# Shaping a nanobody against a muconolactone isomerase domain

How can a nanobody grip a surface where greasy side chains lie among charges and exposed backbone? Burying carbon is favorable, but polar groups stripped of water need new partners. The target posing this problem is a bacterial muconolactone isomerase domain-containing protein.

Target sequence: MLFYLQMRWNFEGRLSQDQLWDLEAKETEHAQETIDNGIVKGIWKVAGQRRVICVCDLPSAEELDRALMGRLPMHEYLEFEAIWPLRDYQGFAEDVKKHYRFEDENA

Starting nanobody: EVQLVESGGGLVQPGRSLTLSCAASGFTLSGYIMGWYRQAPGKQRELVAAIFLGSTNYADSVKGRFTISRDNAKNSIYLQMNSLRPEDTALYYCAAQGLFSLHAYWGQGTQVTVSS

In silico complex, binder last:
């Protein structure tokens, strides 16, 4: 099940901007090649903002909750602004053709 | 110190099975996306299987033959490789990557050779 995740660093009144960059530098200290693990479908730094977005494949809302409330790097500074379950667009388009009427599929 | 140590590689005949192990030290693997990657001579490193919490992903070439698993008590992951083929011959690497991190920790690799 795909999820769109949007988060920002909540640092105002706690860290200076340079202190935040120092923490981020430690997180990326050994950044090398992008690894395609197939679970993280993509990750992007939002240009000009203290935000990162990610699309990831997790089995359920329960597993997502465990992942995000668990011990992520910089957990105390992360604020999740959006957590959106995603659906395949082609499946949506097919359901549009049916006007979302699914008689006999659940019979 | 963060380390990943692979083991269980060797020479096996086609159609046989082999289990790879990866032991993690210096961190708890349950918070990381763990994976097996392989590299044959002259080829690019490719994903074999990945696991994060209850999610798994497999390369198409190994689906139905290989199974990734995790043992949190032993801080280890495993790759069960069944129905091995000569094209599975490669150096197999264990890797750990944080959910929002571009960097990964890599093991040294373990050689798997499938040959008659």
């Amino acid at each position: 099940m795909l999820f769109y995740l949007q988060m920002r660093w909540n640092f105002e009144g706690r860290l200076s901007q340079d202190q935040l960059w120092d923490l981020e530098a430690k997180e990326t200290e050994h950044a090398q090649e992008t690894i395609d693990n197939g679970i993280v479908k993509g990750i992007w730094k939002v240009a000009g903002q203290r935000r990162v977005i990610c699309v990831c494949d997790l089995p359920s809302a329960e597993e997502l909750d465990r992942a995000l409330m668990g011990r992520l790097p910089m957990h105390e500074y992360l604020e999740f602004e959006a957590i959106w379950p995603l659906r395949d667009y082609q499946g949506f388009a097919e359901d549009v053709k049916k006007h979302y009427r699914f008689e006999d599929e659940n019979a | 110190e963060v380390q990943l140590v692979e083991s269980g590689g060797g020479l096996v005949q086609p159609g046989r099975s082999l289990t790879l192990s990866c032991a993690a030290s210096g961190f708890t693997l349950s918070g990381y996306i763990m994976g097996w990657y392989r590299q044959a001579p002259g080829k690019q490193r490719e994903l074999v299987a990945a696991i994060f919490l209850g999610s798994t992903n497999y390369a198409d070439s190994v689906k139905g033959r290989f199974t990734i698993s995790r043992d949190n008590a032993k801080n280890s992951i495993y790759l069960q490789m069944n129905s091995l083929r000569p094209e599975d011959t490669a150096l197999y690497y264990c890797a750990a990557q944080g959910l929002f991190s571009l960097h990964a920790y890599w093991g040294q690799g373990t050689q798997v050779t499938v040959s008659s």

All structures and binding effects here come from a computer model, not from measurement. Numbering is sequential along each chain, and every change is to the binder. Each trial modifies the incumbent, the best design so far.

## Across the binding loops

Trial 1. The starting design has no reliable pose, so its contacts are unknown. What follows from N57I in CDR2 and L99F in CDR3?

Prediction: The score is about level, and the incumbent stays. Adding hydrophobic surface leaves the pose unsettled.

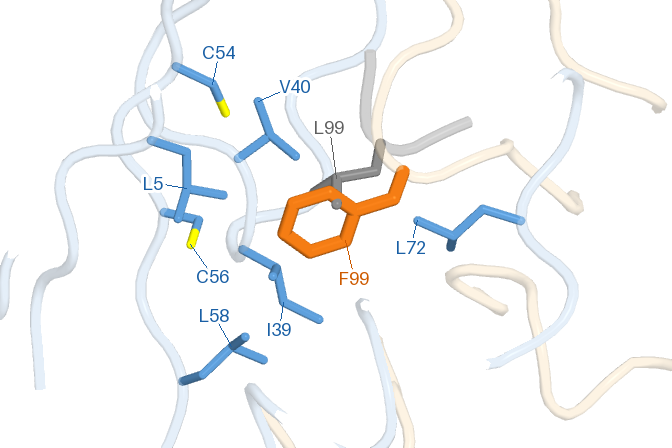
L99F near target V40, C54 and L72, with the old side chain gray, the new one orange and target residues blue. These views use one predicted model apiece and draw its polar contacts as dashes; only those that persist from model to model count as bonds in the text.

Trial 2. Again with no known partners, how do I33M in CDR1 and G54F in CDR2 fare?

Prediction: The pair underperforms in silico. With placement still uncertain, neither the flexible methionine nor the added ring can be blamed.

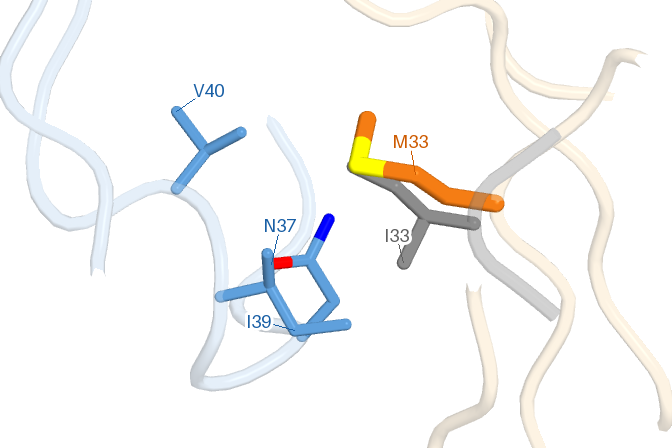
I33M beside target N37, I39 and V40.

Trial 3. What about I33P, A50Y and L102I, one in each loop?

Prediction: Predicted affinity falls. Proline may strain CDR1, but no dependable pose supports that guess.

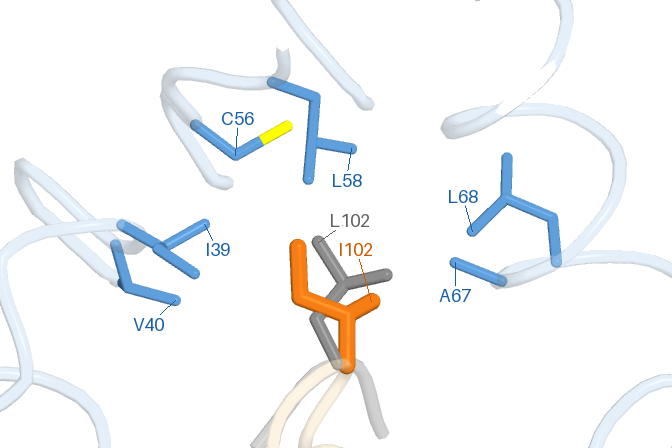
L102I near target I39, V40 and L58, with the old binder laid onto the new pose.

Trial 4. F52R trades a CDR2 ring for a charge, while L99V shortens a CDR3 side chain. What results?

Prediction: This variant is inferior by the score. Its contacts are too uncertain to say why.

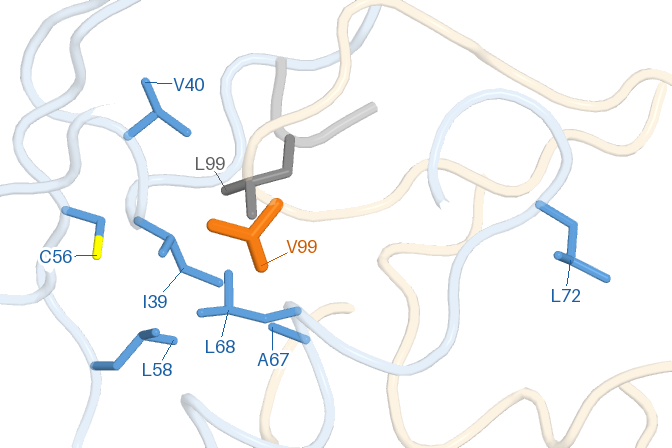
L99V near target V40, L68 and L72.

Trial 5. Within CDR2, what if L53N adds polarity while S55M removes it?

Prediction: Predicted affinity hardly moves and the pose stays unresolved, so neither change is kept.

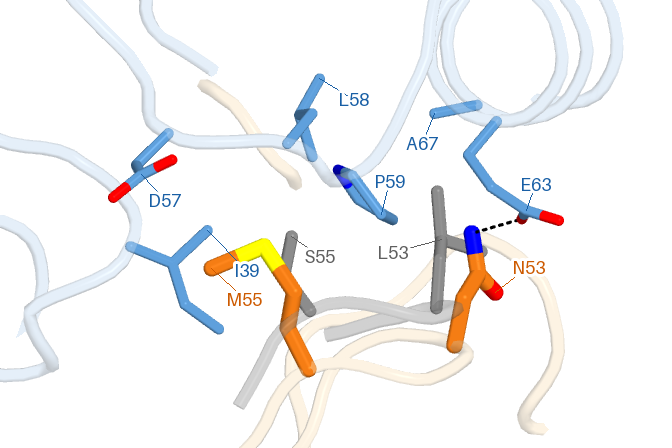
S55M and L53N near target I39, L58 and E63.

Trial 6. F52Y adds a hydroxyl to CDR2, and L102P stiffens CDR3. How does the design respond?

Prediction: It roughly ties in silico, still without a trustworthy pose. The starting design remains the incumbent.

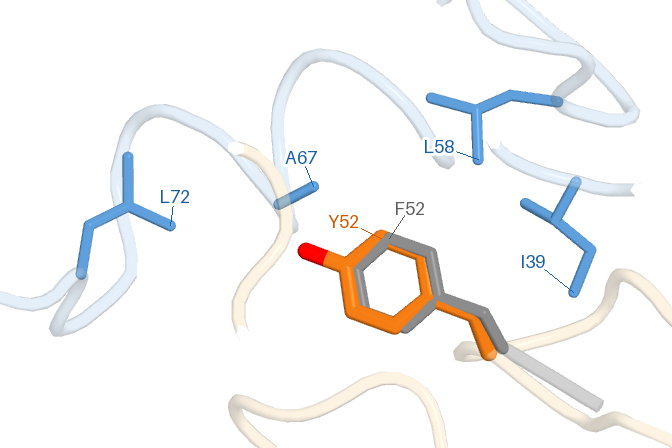
F52Y near target I39, L58, A67 and L72.

Trial 7. F52S and S55R in CDR2, with F100R in CDR3, remove rings and add positive charge. What is the effect?

Prediction: A weaker binder is expected. Lost aromatic surface is a possible cause, though no contacts can be assigned.

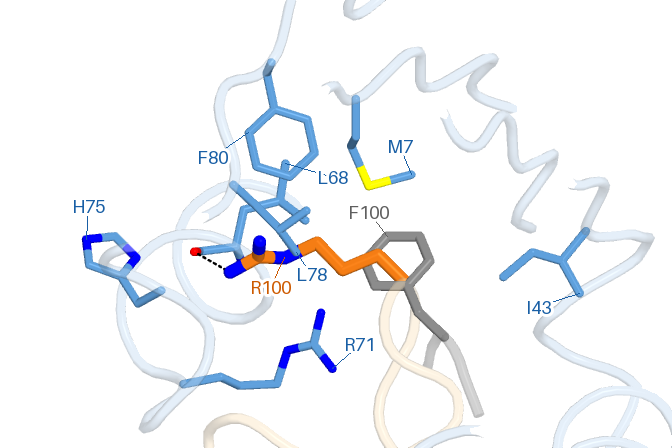
F100R near target M7, I43 and F80.

## CDR1 and CDR3

Trial 8. G31Y adds a ring to CDR1, and H103G removes one from CDR3. Neither old residue has established contacts. What happens?

Prediction: Predicted affinity rises, and both changes carry forward. A pose now emerges, with binder Y31 against target R71 and binder G103 grazing target A31 and Q32. Tyrosine offers arginine a flat packing face, while glycine may let CDR3 settle; either could be responsible.

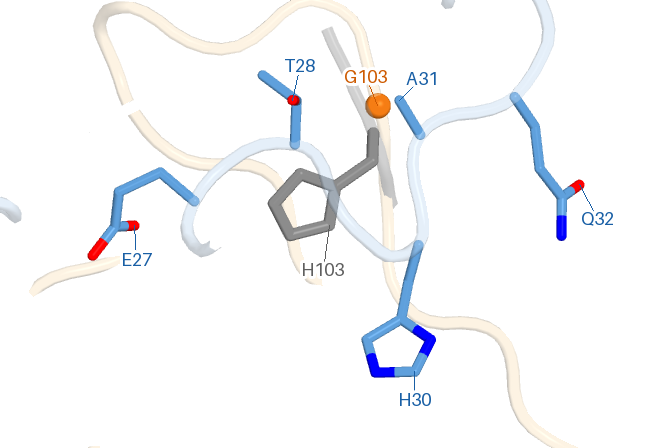
H103G beside target H30, A31 and Q32.

Trial 9. Binder S30 has no stable partner, S101 skims target E27 and I43, and binder L102 brushes target E33, T34, I35 and I43. How do S30D, S101A and L102Y compare?

Prediction: The variant outperforms the incumbent in silico and replaces it. Binder Y102 makes a backbone hydrogen bond to target T34, while binder D30 stays unengaged and A101 only grazes target I43. Binder Y31 also gains target G70 and L72. Better seating of the loops seems plausible, but no single change earns the credit.

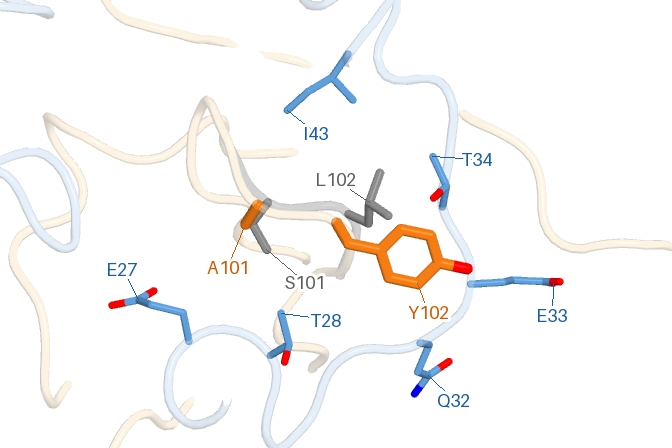
L102Y and S101A near target E33, T34 and I43.

Trial 10. Binder Y31 rests on target G70, R71 and L72. In CDR3, Y105 hydrogen-bonds to the target backbone at K26 and E27 and leans on target H30. What do Y31W and Y105F do?

Prediction: Predicted affinity decreases. Binder W31 meets target L68 and R71, binder F105 holds no lasting contact, and binder F100 loses target I43. Phenylalanine lacks the hydroxyl that can bond to backbone, a likely cost, although the bulkier tryptophan may contribute.

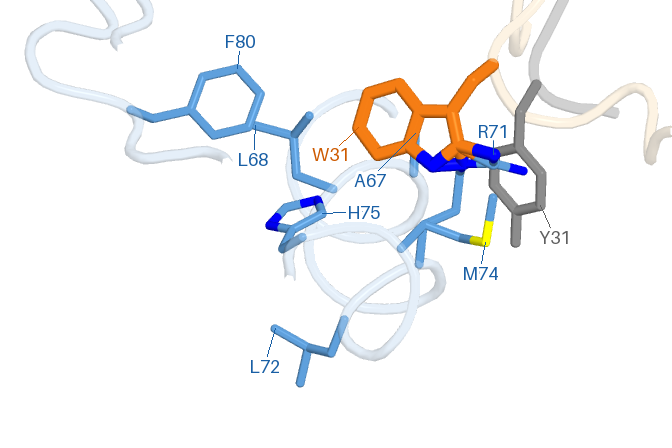
Y31W near target L68, R71 and L72.

Trial 11. Binder Y102 bonds to target T34, and binder Y105 to the target's K26 and E27 backbone. What comes of Y102R with Y105V?

Prediction: By the score, the result is inferior. Binder R102 lies against target E27, M74 and L78 instead, and binder V105 disengages. Binder L53 loses target A67, while binder F100 swaps target L78 for L5. The new packing probably cannot repay the missing hydrogen bonds.

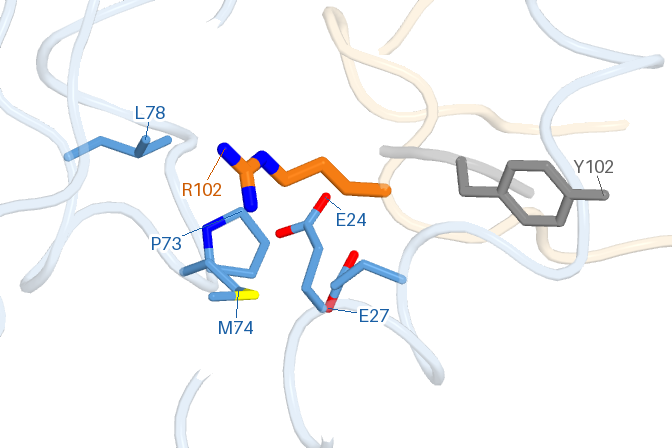
Y102R near target E27, M74 and L78, with the old binder laid onto the new pose.

## CDR2 and its neighboring loops

Trial 12. Binder Y32 sits on target P73, binder G54 skims target P59 and E63, and binder L99 meets target L72. Where do Y32F, G54R and L99I lead?

Prediction: The design is expected to bind more weakly. Binder F32 loses its contact, while I99 keeps target L72. Binder R54 gains packing and a backbone hydrogen bond with target E63 but approaches the positive target R66. Packing shifts elsewhere, and the bond to target T34 disappears. Charge repulsion and lost contacts may outweigh the gains.

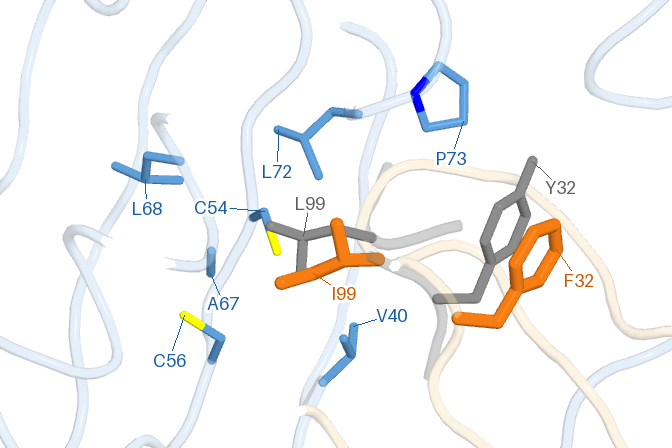
L99I and Y32F near target L68, L72 and P73.

Trial 13. Binder L53 lies against target E63 and A67. Binder S55 bonds to the backbone of target D57 and touches target L58. What follows from L53F and S55A?

Prediction: Predicted affinity increases sharply, making this the incumbent. Binder F53 covers target R66 and A67, and binder A55 nestles against target I39 and L58. A ring along arginine and a methyl among aliphatic side chains plausibly outweigh the lost hydrogen bond, though their shares cannot be separated.

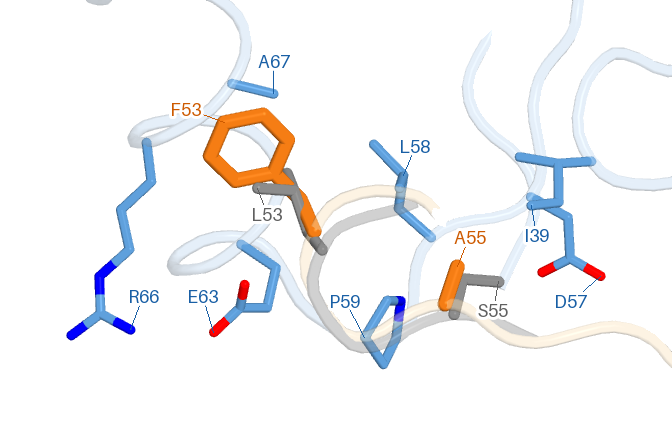
S55A and L53F near target I39, L58, R66 and A67.

Trial 14. Binder Y31 now spans target A67, G70, R71 and L72, while binder G54 brushes target P59 and E63. How do Y31T and G54Y fare?

Prediction: They underperform by a wide margin in silico. Binder T31 scarcely reaches target R71. Binder Y54 meets target E63, but binder Y32 and A55 lose their packing, despite gains at binder I33 and F100. Threonine is probably too short, and replacing glycine may displace CDR2.

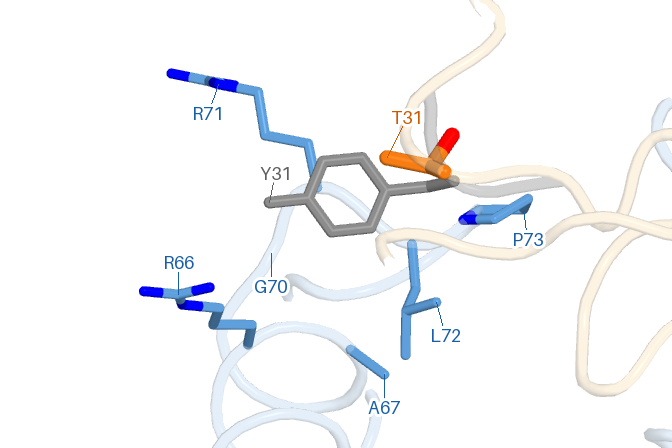
Y31T near target A67, G70, R71 and L72.

## Around the target's strands and L72 loop

Trial 15. Binder F100 nests among target M7, I43, V52, C54 and F80. Binder A104 pairs backbone to backbone with target Q32, and CDR2's I51 grazes target I39. What about I51Y, F100I and A104I?

Prediction: Predicted affinity falls steeply. Binder I100 loses target C54 and F80 while gaining target L78. Binder I104 forfeits the backbone bond, and Y51 remains peripheral. Added packing by binder Y102 does not compensate. Isoleucine may underfill the hydrophobic patch at one position and obstruct backbone pairing at the other.

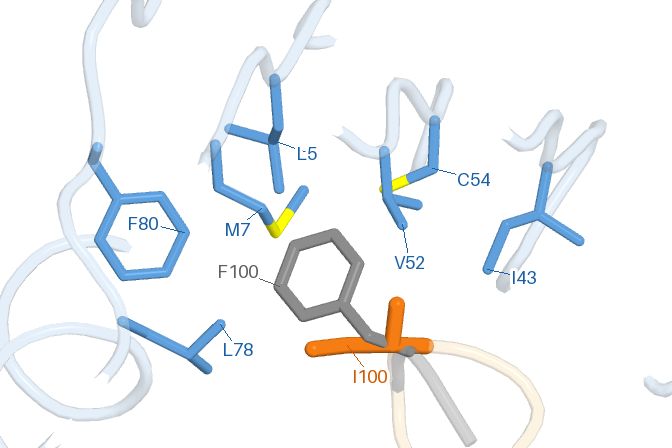
F100I among target M7, I43, V52, C54 and F80.

Trial 16. Binder Y31 covers target A67 and G70 through L72, and binder L99 also touches target L72. What is the effect of Y31G with L99S?

Prediction: Weaker binding is expected. Both new residues make only glancing contact around target L72 and P73, and binder F100 loses target F80. New contacts from binder I33, F52 and G54 apparently cannot replace the missing nonpolar bulk.

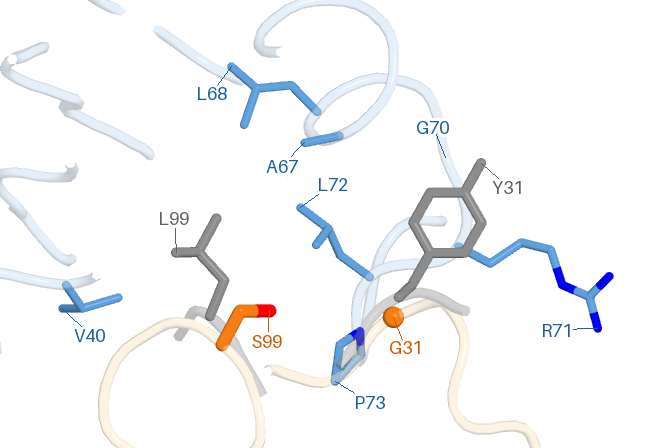
Y31G and L99S near target R71, L72 and P73.

## The whole interface

The best design comes from trial 13 and carries S30D, G31Y, L53F, S55A, S101A, L102Y and H103G. It is far superior to the start by the score, and its interface is modelled with confidence.

Final sequence: EVQLVESGGGLVQPGRSLTLSCAASGFTLDYYIMGWYRQAPGKQRELVAAIFFGATNYADSVKGRFTISRDNAKNSIYLQMNSLRPEDTALYYCAAQGLFAYGAYWGQGTQVTVSS

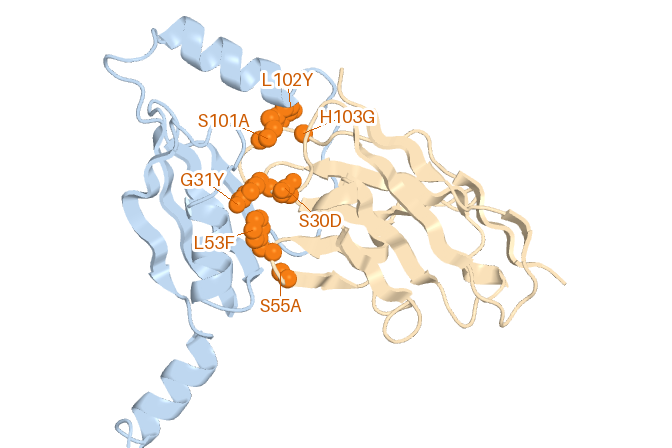
The final complex, with the target pale blue, the binder pale orange and side chains that differ from the start as orange spheres.

The predictions favor aromatic binder residues on nonpolar surfaces: Y31 on the target's G70 to L72 loop, F100 on its hydrophobic strands, and F52 and F53 around target A67. Small binder A55 and aliphatic L99 complete that packing.

They also favor hydrogen bonds to the target's E27 to N37 stretch, supplied by binder Y32, N57, Q97 and Y105, the A104 backbone and framework W106. Framework Y37, R45 and L47 add packing there.

The changes to avoid appear to be shrinking binder positions 31, 99 or 100, removing the hydroxyls at 32 or 105, adding bulk at 54 or 104, and placing positive charge near target R66. Because every trial combines changes, each of these preferences remains an inference.